Designing a minibinder against a flavodoxin-like fold protein

The target is a flavodoxin-like fold domain-containing protein from Schleiferilactobacillus, and the sequence used may be just one domain of it. Its binding site is almost entirely helical, mixing aromatic and aliphatic side chains with polar and charged ones.

The target sequence is: MRTLILVGHPDLRHSGTQAFLHEAAQALTNADWWDITSQAVTTPAQIAQLQGEMRRYDRLIFQFPLYWYSLPGVFKQWLDTVWTAPFVSGRPGEAPALAGKELGIVVTFSQAAEDYRLGGKEHFSLSELMRPLAALGLAAQMRLLPLFPVAQFAYMPETKRQRLLVAYAQYLSLPAGTHFADRARWFSDWLTAHASEDQEYAAWAAALAARQEQLTDLHDTLAEMRREEDDRNGG

The starting design, an 81-residue minibinder with three helices, is: KVSFDFAVQVVITQGEVAIKESEKKGKKGITKELIKLVNELKKVLEEYSNKKTSDKTKKKLRKEMNKIILKLLDYIVEVLV

The two are predicted to dock like this:
């Protein structure tokens, strides 16, 4: 699976939150970071080139700070330019370009997450505020991922920042329908990929693998014993 | 090249996921042990990550976290099966 992170920030280089998330994304081999302000998208050729790149990904992420209950103007202008009807809806007889791909939304903000609910300081949930973006994804026949909110990064203690980093890496790389088996497979793959970096990580990976084998062998033995007992009783 | 702090946080996150799954499956004994180990690991990691913590103390805390992690991994696998 390949993920494209479409980052829209009017002053990206001064965003501590985006710099932190950028580091997380760089640790992944299948996630590409794209600052939407880094290239002009004004000519038909530029638009077609970018649309062609988006087709190469299985998952798109709209990532931006929450400005006045919405996305920044630079991101809206980009969407107005790139989200064209032939691309989104498809030409006659053709499937829409993004159909079946996943859309995620990473929204960062300085207020408490609790402010965004009925009776909270902002009165509206983040999901309500993100509905216009959800509509763009649905128009393109995309599958919507759960919203990924990042509240008050500047005030996060180091342990919460590390939890955010893990959650974000998983948001970028886990298959849709996040069942326990998928998370367990991601975890096992992650340990294996980093085992050569440290003897302790190698020991963790080895211990996990050994325990899995042990439990698999036990289950196979119990299943064999049950079949043998059933054959005797049935016979 | 992930830092030790980050690697421990990946284990903690999987432990939390395992707690939820073990509760759903009704595995009360495993759930109790997972909660205990996850909370203990979080506490030690918080001290380890403190800027005031000496290098000598960090070495001790790292050994402690490794002991907790190895126990935790056994329970995480049991929830999977």
């Amino acid at each position: 699976m390949r993920t494209l992170i479409l980052v829209g920030h009017p002053d990206l280089r001064h965003s501590g939150t985006q710099a932190f998330l950028h580091e997380a994304a760089q640790a992944l081999t299948n996630a590409d970071w794209w600052d939407i302000t880094s290239q002009a998208v004004t000519t038909p050729a530029q638009i077609a080139q970018l649309q062609g790149e988006m087709r190469r990904y299985d998952r798109l992420i709209f990532q931006f700070p929450l400005y006045w209950y919405s996305l920044p103007g630079v991101f809206k202008q980009w969407l107005d330019t790139v989200w064209t009807a032939p691309f989104v809806s498809g030409r006659p007889g053709e499937a829409p370009a993004l159909a079946g791909k996943e859309l995620g939304i990473v929204v960062t903000f300085s207020q408490a997450a609790e402010d965004y609910r009925l009776g909270g300081k902002e009165h509206f949930s983040l999901s309500e505020l993100m509905r216009p973006l959800a509509a763009l994804g649905l128009a393109a026949q995309m599958r919507l991922l759960p919203l990924f909110p990042v509240a008050q990064f500047a005030y996060m203690p180091e342990t919460k920042r590390q939890r955010l980093l893990v959650a974000y890496a998983q948001y970028l790389s886990l298959p849709a329908g996040t069942h326990f088996a998928d998370r367990a497979r991601w975890f096992s793959d992650w340990l294996t990929a980093h085992a050569s970096e440290d003897q302790e990580y190698a020991a963790w990976a080895a211990a996990l693998a050994a325990r899995q084998e042990q439990l698999t062998d036990l289950h196979d033995t119990l299943a064999e014993m049950r079949r043998e007992e059933d054959d005797r009783n049935g016979g | 090249k992930v830092s030790f702090d980050f690697a421990v946080q990946v284990v903690i996150t999987q432990g939390e996921v395992a707690i939820k799954e073990s509760e759903k499956k009704g595995k009360k004994g495993i759930t109790k042990e997972l909660i205990k180990l996850v909370n203990e690991l979080k506490k030690v990691l918080e001290e380890y990550s403190n800027k005031k913590t000496s290098d000598k103390t960090k070495k001790k805390l790292r050994k402690e976290m490794n002991k907790i992690i190895l126990k935790l991994l056994d329970y995480i696998v049991e929830v999977l099966v």

All structures and binding outcomes here are computational predictions, and none comes from an assay. Each step makes one edit to the template, meaning the best design so far, and is compared with it.

The binder's Gln9, in the first helix, rests against the target's Gln162, Arg163 and Val166. Does Q9E strengthen, weaken or preserve binding? It preserves it, by this prediction. The glutamate keeps Gln162 and forms a salt bridge with Arg163, but lets go of Val166. An exposed charge pair competes with water, so it may do no more than repay the lost packing. The template keeps Gln9.

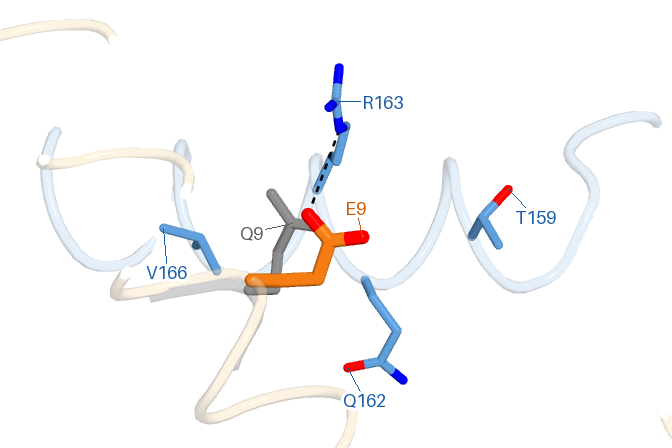
Q9E, with the old side chain in gray, the new one in orange and the target's Thr159, Gln162, Arg163 and Val166 in blue. Only one of the repeated predictions is pictured each time, with dashes for its possible hydrogen bonds; a bond that most other predictions lack is treated as absent in the text.

In the binder's third helix, Asn66 hydrogen-bonds to the target's Glu200 and Trp204 and also leans on Glu200. What is the consequence of N66T? Predicted binding is about the same. Threonine gives up the packing but keeps both hydrogen bonds, which suggests that a hydroxyl can stand in for the amide. Asn66 stays.

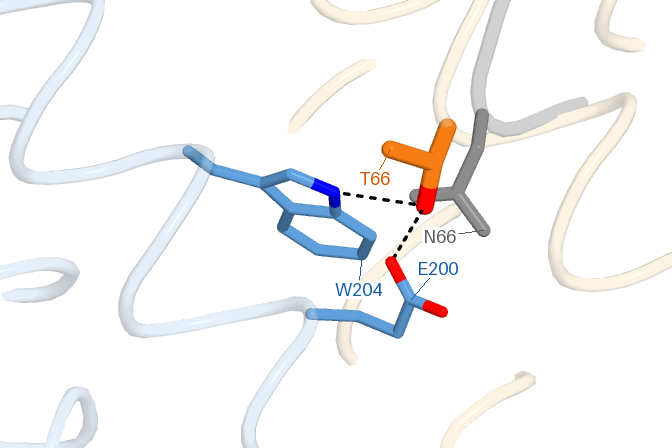
N66T beside the target's Glu200 and Trp204.

The binder's Glu21, in the first helix, lies against the target's Phe180. Does E21I weaken the interaction? Yes, it is predicted to weaken it greatly, and the edit is dropped. Isoleucine still touches Phe180, while the binder's Ala18 loses that ring, its Val2 loses the target's Tyr201 and its Glu78 stops packing on the target's Arg211. A side chain branched close to the backbone may sit awkwardly here, though the contacts do not account for so large a loss.

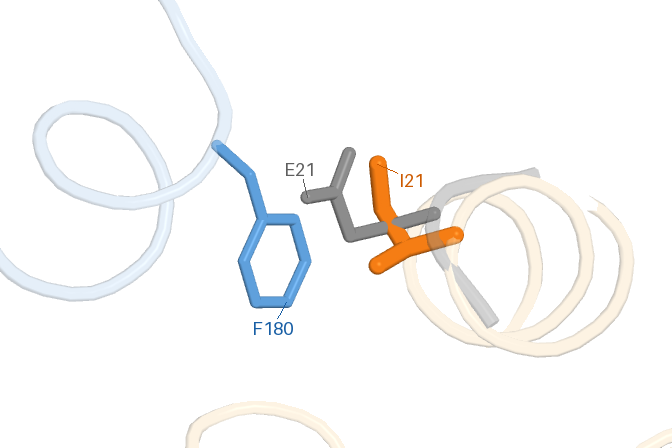
E21I beside the target's Phe180.

The binder's Asn66 is still bonded to the target's Glu200 and Trp204. Briefly, what does N66S do? It has no clear effect on predicted binding and is not kept. Serine makes both hydrogen bonds and touches Trp204, while the binder's Lys63 replaces its Arg62 in a salt bridge with Glu200. Together with threonine, this suggests that several small polar residues serve equally well.

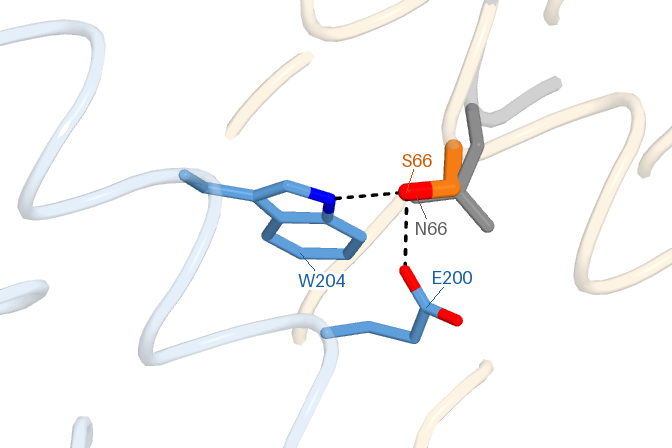
N66S beside the target's Glu200 and Trp204.

At the binder's N-terminus, Lys1 only grazes the target's Glu197. Is the interaction likely to be reinforced by K1R? No, the prediction leaves it much as it is. Arginine settles against Glu197 without forming a salt bridge. Exchanging one positive side chain for another at a chain end probably changes little, and Lys1 remains.

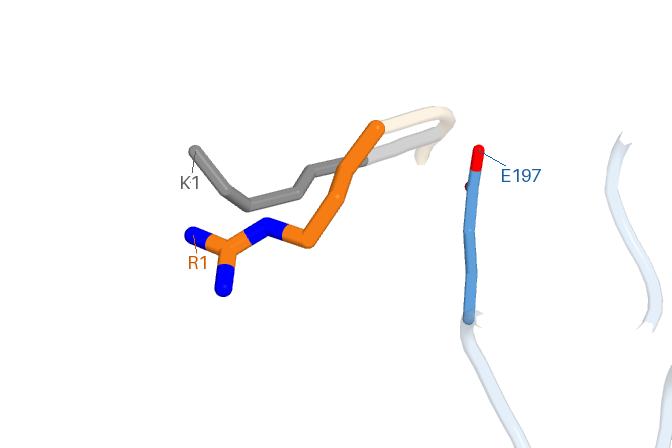
K1R beside the target's Glu197.

What is the best estimate for E21M, which replaces the binder glutamate lying against the target's Phe180? Binding is preserved, by this estimate, and the template is unchanged. Methionine keeps the contact with the ring, so the negative charge appears dispensable. Like glutamate and unlike isoleucine, it is flexible and unbranched near the backbone, which points toward shape as the difference. The binder's Ala18 loses Phe180 here too, so that loss alone cannot explain the isoleucine result.

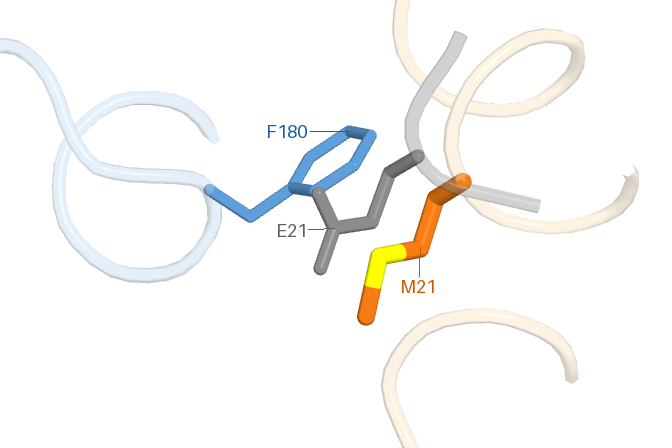
E21M beside the target's Phe180.

The binder ends with Val81, which rests on the target's Leu215. What follows from V81T? Computed binding is essentially unaltered. Threonine has nearly the shape of valine and still meets Leu215, and its hydroxyl can probably face water at the chain end. The edit is not carried forward.

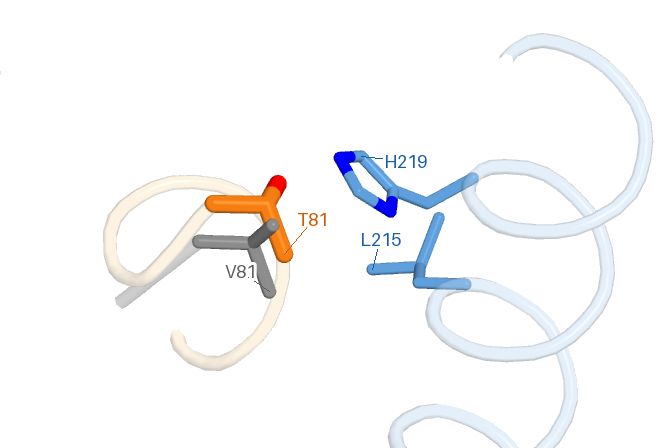
V81T with the target's Leu215 and His219.

In the binder's first helix, Phe4 sits against the target's Trp204 and makes a backbone hydrogen bond to Tyr201. Does F4W weaken the interaction? No, the modelled interaction is essentially unaffected. Tryptophan keeps those contacts and spreads onto the target's Glu200 and Tyr201, but the binder's Arg62 stops packing on Glu200 and its Asn66 loses the hydrogen bond there. The larger ring may simply take over its neighbors' share of the surface. Phe4 stays.

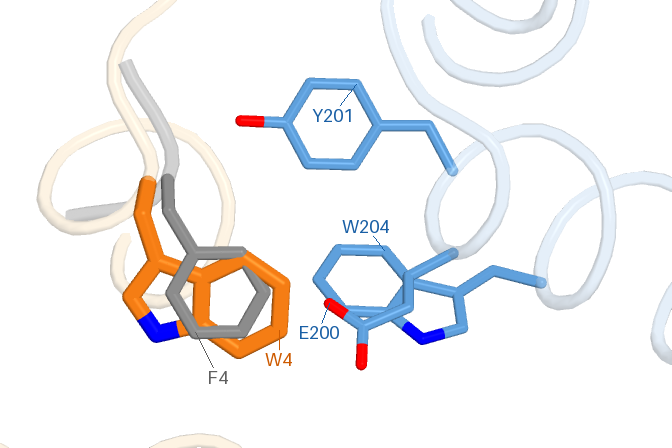
F4W among the target's Glu200, Tyr201 and Trp204.

The binder's Asp74, in the third helix, touches the target's Arg211. In short, how does D74E affect binding? There is no appreciable predicted effect. The longer acid hardly reaches Arg211 and makes no salt bridge with it, suggesting that this contact carries little weight. The template retains Asp74.

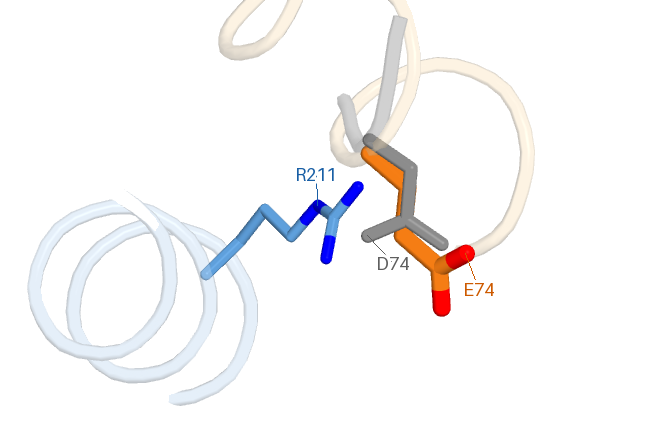
D74E beside the target's Arg211.

The binder's Phe6, in the first helix, covers the target's Gln162, Leu165, Val166 and Trp190. Is F6E likely to reinforce the interaction? No, predicted binding stays about where it was, and the edit is set aside. Of those partners, glutamate keeps only Leu165. Trading a ring for a charge on a largely nonpolar patch would normally be costly, and the contacts do not explain why it is tolerated.

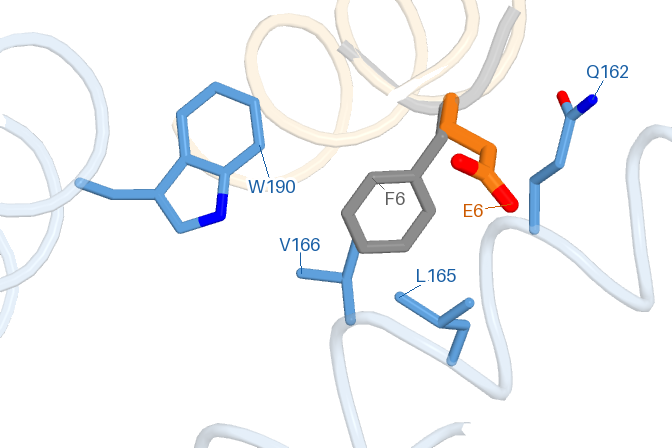
F6E with the target's Gln162, Leu165, Val166 and Trp190.

Late in the binder's third helix, Val79 meets the target's Phe180. Would V79A strengthen, weaken or preserve binding? It would preserve it, by this calculation. Alanine scarcely touches the ring, but the binder's Val17, Glu21 and Leu80 still do, which may make the valine expendable. With nothing gained, Val79 remains.

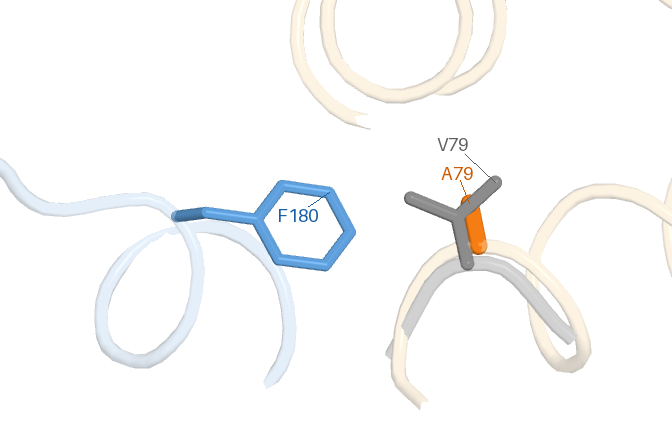
V79A beside the target's Phe180.

The binder's Val11, in the first helix, fits against the target's Phe187 and Trp204. What does V11A mean for binding? Predicted binding is reduced, and the edit is rejected. Alanine loses Trp204 and only brushes Phe187. Valine's branched hydrocarbon side chain probably fills space between these aromatic rings that a methyl group leaves empty.

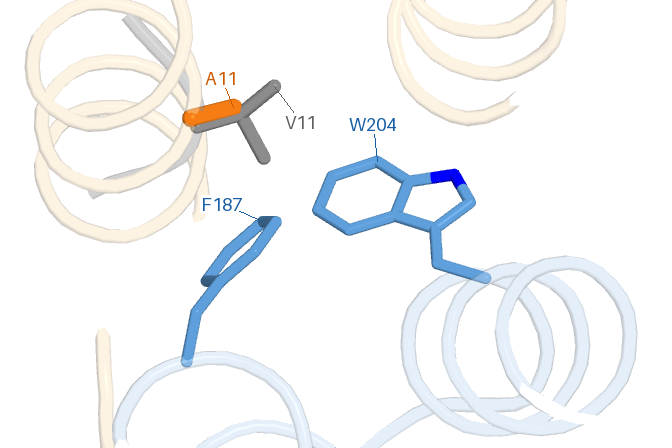
V11A with the target's Phe187 and Trp204.

In the binder's second helix, Lys42 lies close to the target's Arg163, another positive charge. Does K42N weaken the interaction? No, the prediction is about the same. Asparagine removes the like-charge pairing and makes no lasting contact with the target. Any repulsion was probably mild and screened by water, and Lys42 is retained.

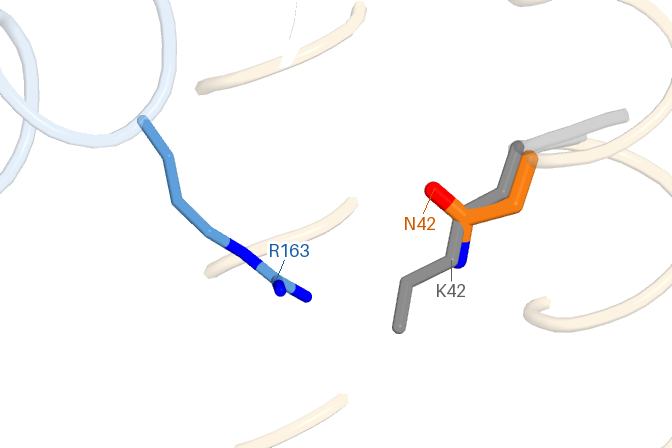
K42N near the target's Arg163.

The binder's Ala18, in the first helix, touches the target's Phe180. Briefly, what of A18D and binding? It improves predicted binding, and this design becomes the template. Aspartate still lies against Phe180 and adds no salt bridge or hydrogen bond to the target. Elsewhere, the binder's Phe4 gains the target's Tyr201, while its Asn66 loses Glu200 and its Leu73 loses Leu208. A small change in how the helices sit is possible, but these contacts leave the gain unexplained.

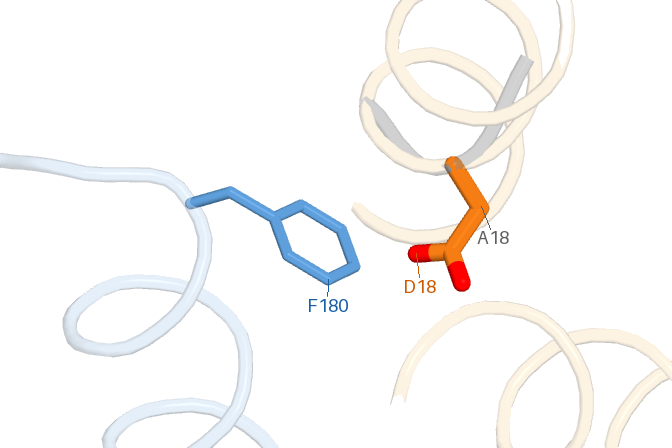
A18D beside the target's Phe180.

In the binder's N-terminal loop, Val2 nestles against the target's Trp190 and His194, and its backbone hydrogen-bonds to Glu197 and Tyr201. Is the interaction likely to be reinforced by V2S? No, it is predicted to be severely undermined, so Val2 stays. Serine holds no stable contact with the target, even through its backbone. The binder's Phe4 also loses Tyr201, and its distant Val77 loses Leu208 and Gln212. The valine probably anchors the loop and holds the backbone where it can bond, so removing it may shift the whole binder.

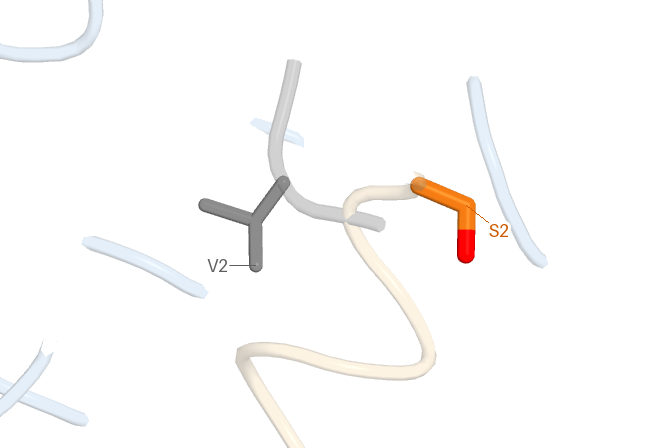
V2S, with the old binder laid onto the new pose and no target residue close enough to be drawn.

The binder's Val11 still contacts the target's Phe187 and Trp204. Does V11K strengthen, weaken or preserve binding? It weakens it sharply, by this prediction, and is discarded. Lysine keeps Phe187 but loses Trp204. The binder's Val10 also parts from the target's Trp190, and its Val2 loses both backbone hydrogen bonds. A new salt bridge from the binder's Asp74 to the target's Arg211 does not make up for this. Where alanine seems too small, lysine probably brings too much length and charge into a nonpolar space.

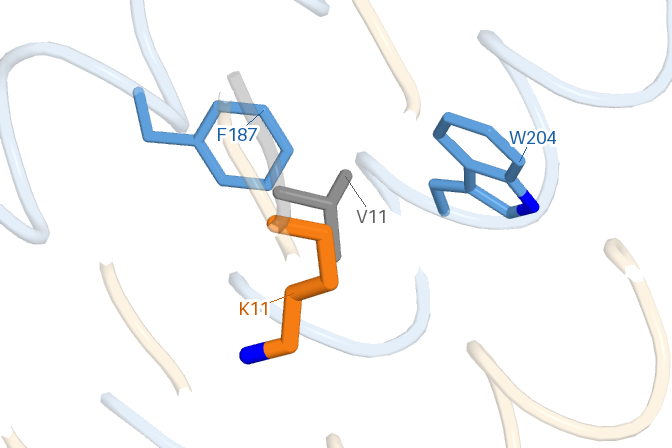
V11K with the target's Phe187 and Trp204.

In the current template, the binder's Phe6 lies on the target's Leu165, Val166 and Trp190. What is the consequence of F6Y? Predicted binding is enhanced, and the edit joins A18D in the template. Tyrosine keeps the same partners, and the binder's Glu46, in the second helix, gains a hydrogen bond to the target's Thr159. The hydroxyl itself shows no such bond to the target, so the benefit may be indirect. Since glutamate was tolerated earlier, this position may be exposed enough to welcome a polar group, which tyrosine supplies without giving up the packing.

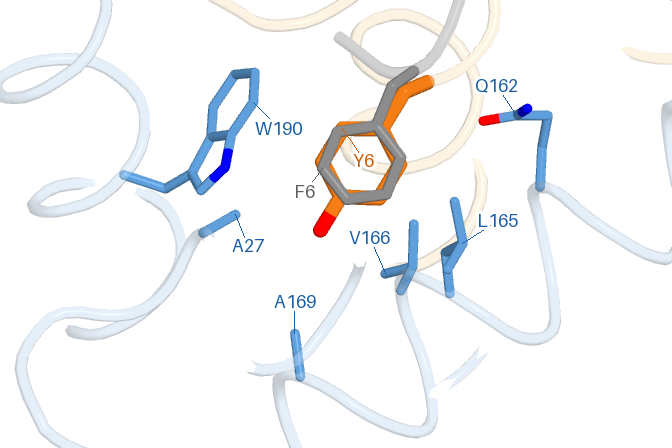
F6Y with the target's Ala27, Gln162, Leu165, Val166, Ala169 and Trp190.

The binder's Asp74 now makes only glancing contact with the target's Arg211. Does D74P weaken the interaction? No, the computed interaction is essentially unaffected, and the template stands. Proline rests against Arg211, and the binder's Asn66 again packs on the target's Glu200. As with glutamate, the side chain seems to matter little. Proline usually strains a helix, however, so this is weak grounds for using it.

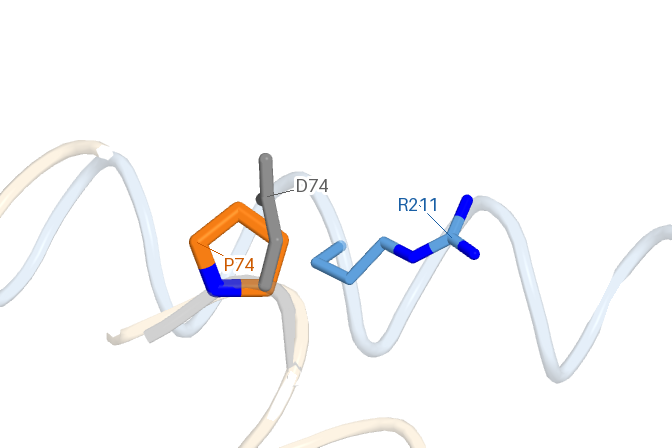
D74P beside the target's Arg211.

The best design overall is A18D+F6Y. It is predicted to bind far better than the starting design, and its interface is modelled with confidence.

Its sequence is: KVSFDYAVQVVITQGEVDIKESEKKGKKGITKELIKLVNELKKVLEEYSNKKTSDKTKKKLRKEMNKIILKLLDYIVEVLV

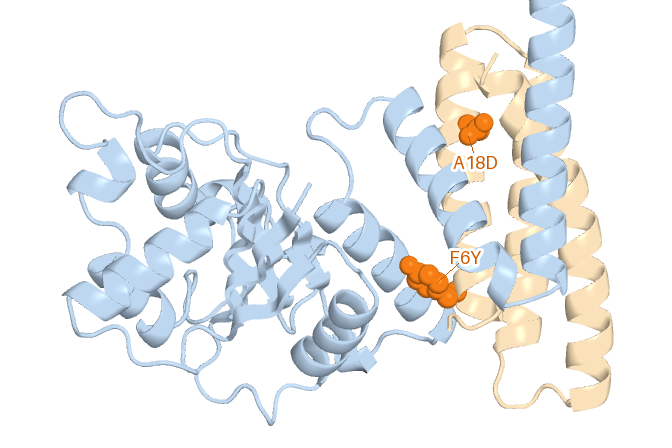
The whole final complex, with the target in pale blue, the binder in pale orange and the side chains changed by A18D+F6Y as orange spheres.

The predictions favor a binder that covers this target's aromatic residues with compact nonpolar side chains. The clearest cases are the binder's Val2, by the target's Trp190 and His194, and its Val11, against Phe187 and Trp204. The binder's Ala7, Val10, Val17, Ile69, Leu73, Val77 and Leu80 extend that nonpolar surface, although no edit tests them. Tyrosine is preferred at binder position 6, over the target's Leu165, Val166 and Trp190, and aspartate at position 18, beside Phe180, though neither gain is fully explained.

The models allow more freedom elsewhere on the binder. Position 4 accepts phenylalanine or tryptophan, position 21 a flexible glutamate or methionine, and position 66 a small polar residue able to bond to the target's Trp204. The edits tried at positions 1, 9, 42, 74, 79 and 81 make little predicted difference, even when they add a salt bridge or remove a like charge. The predictions argue against serine at position 2, alanine or especially lysine at position 11, and isoleucine at position 21.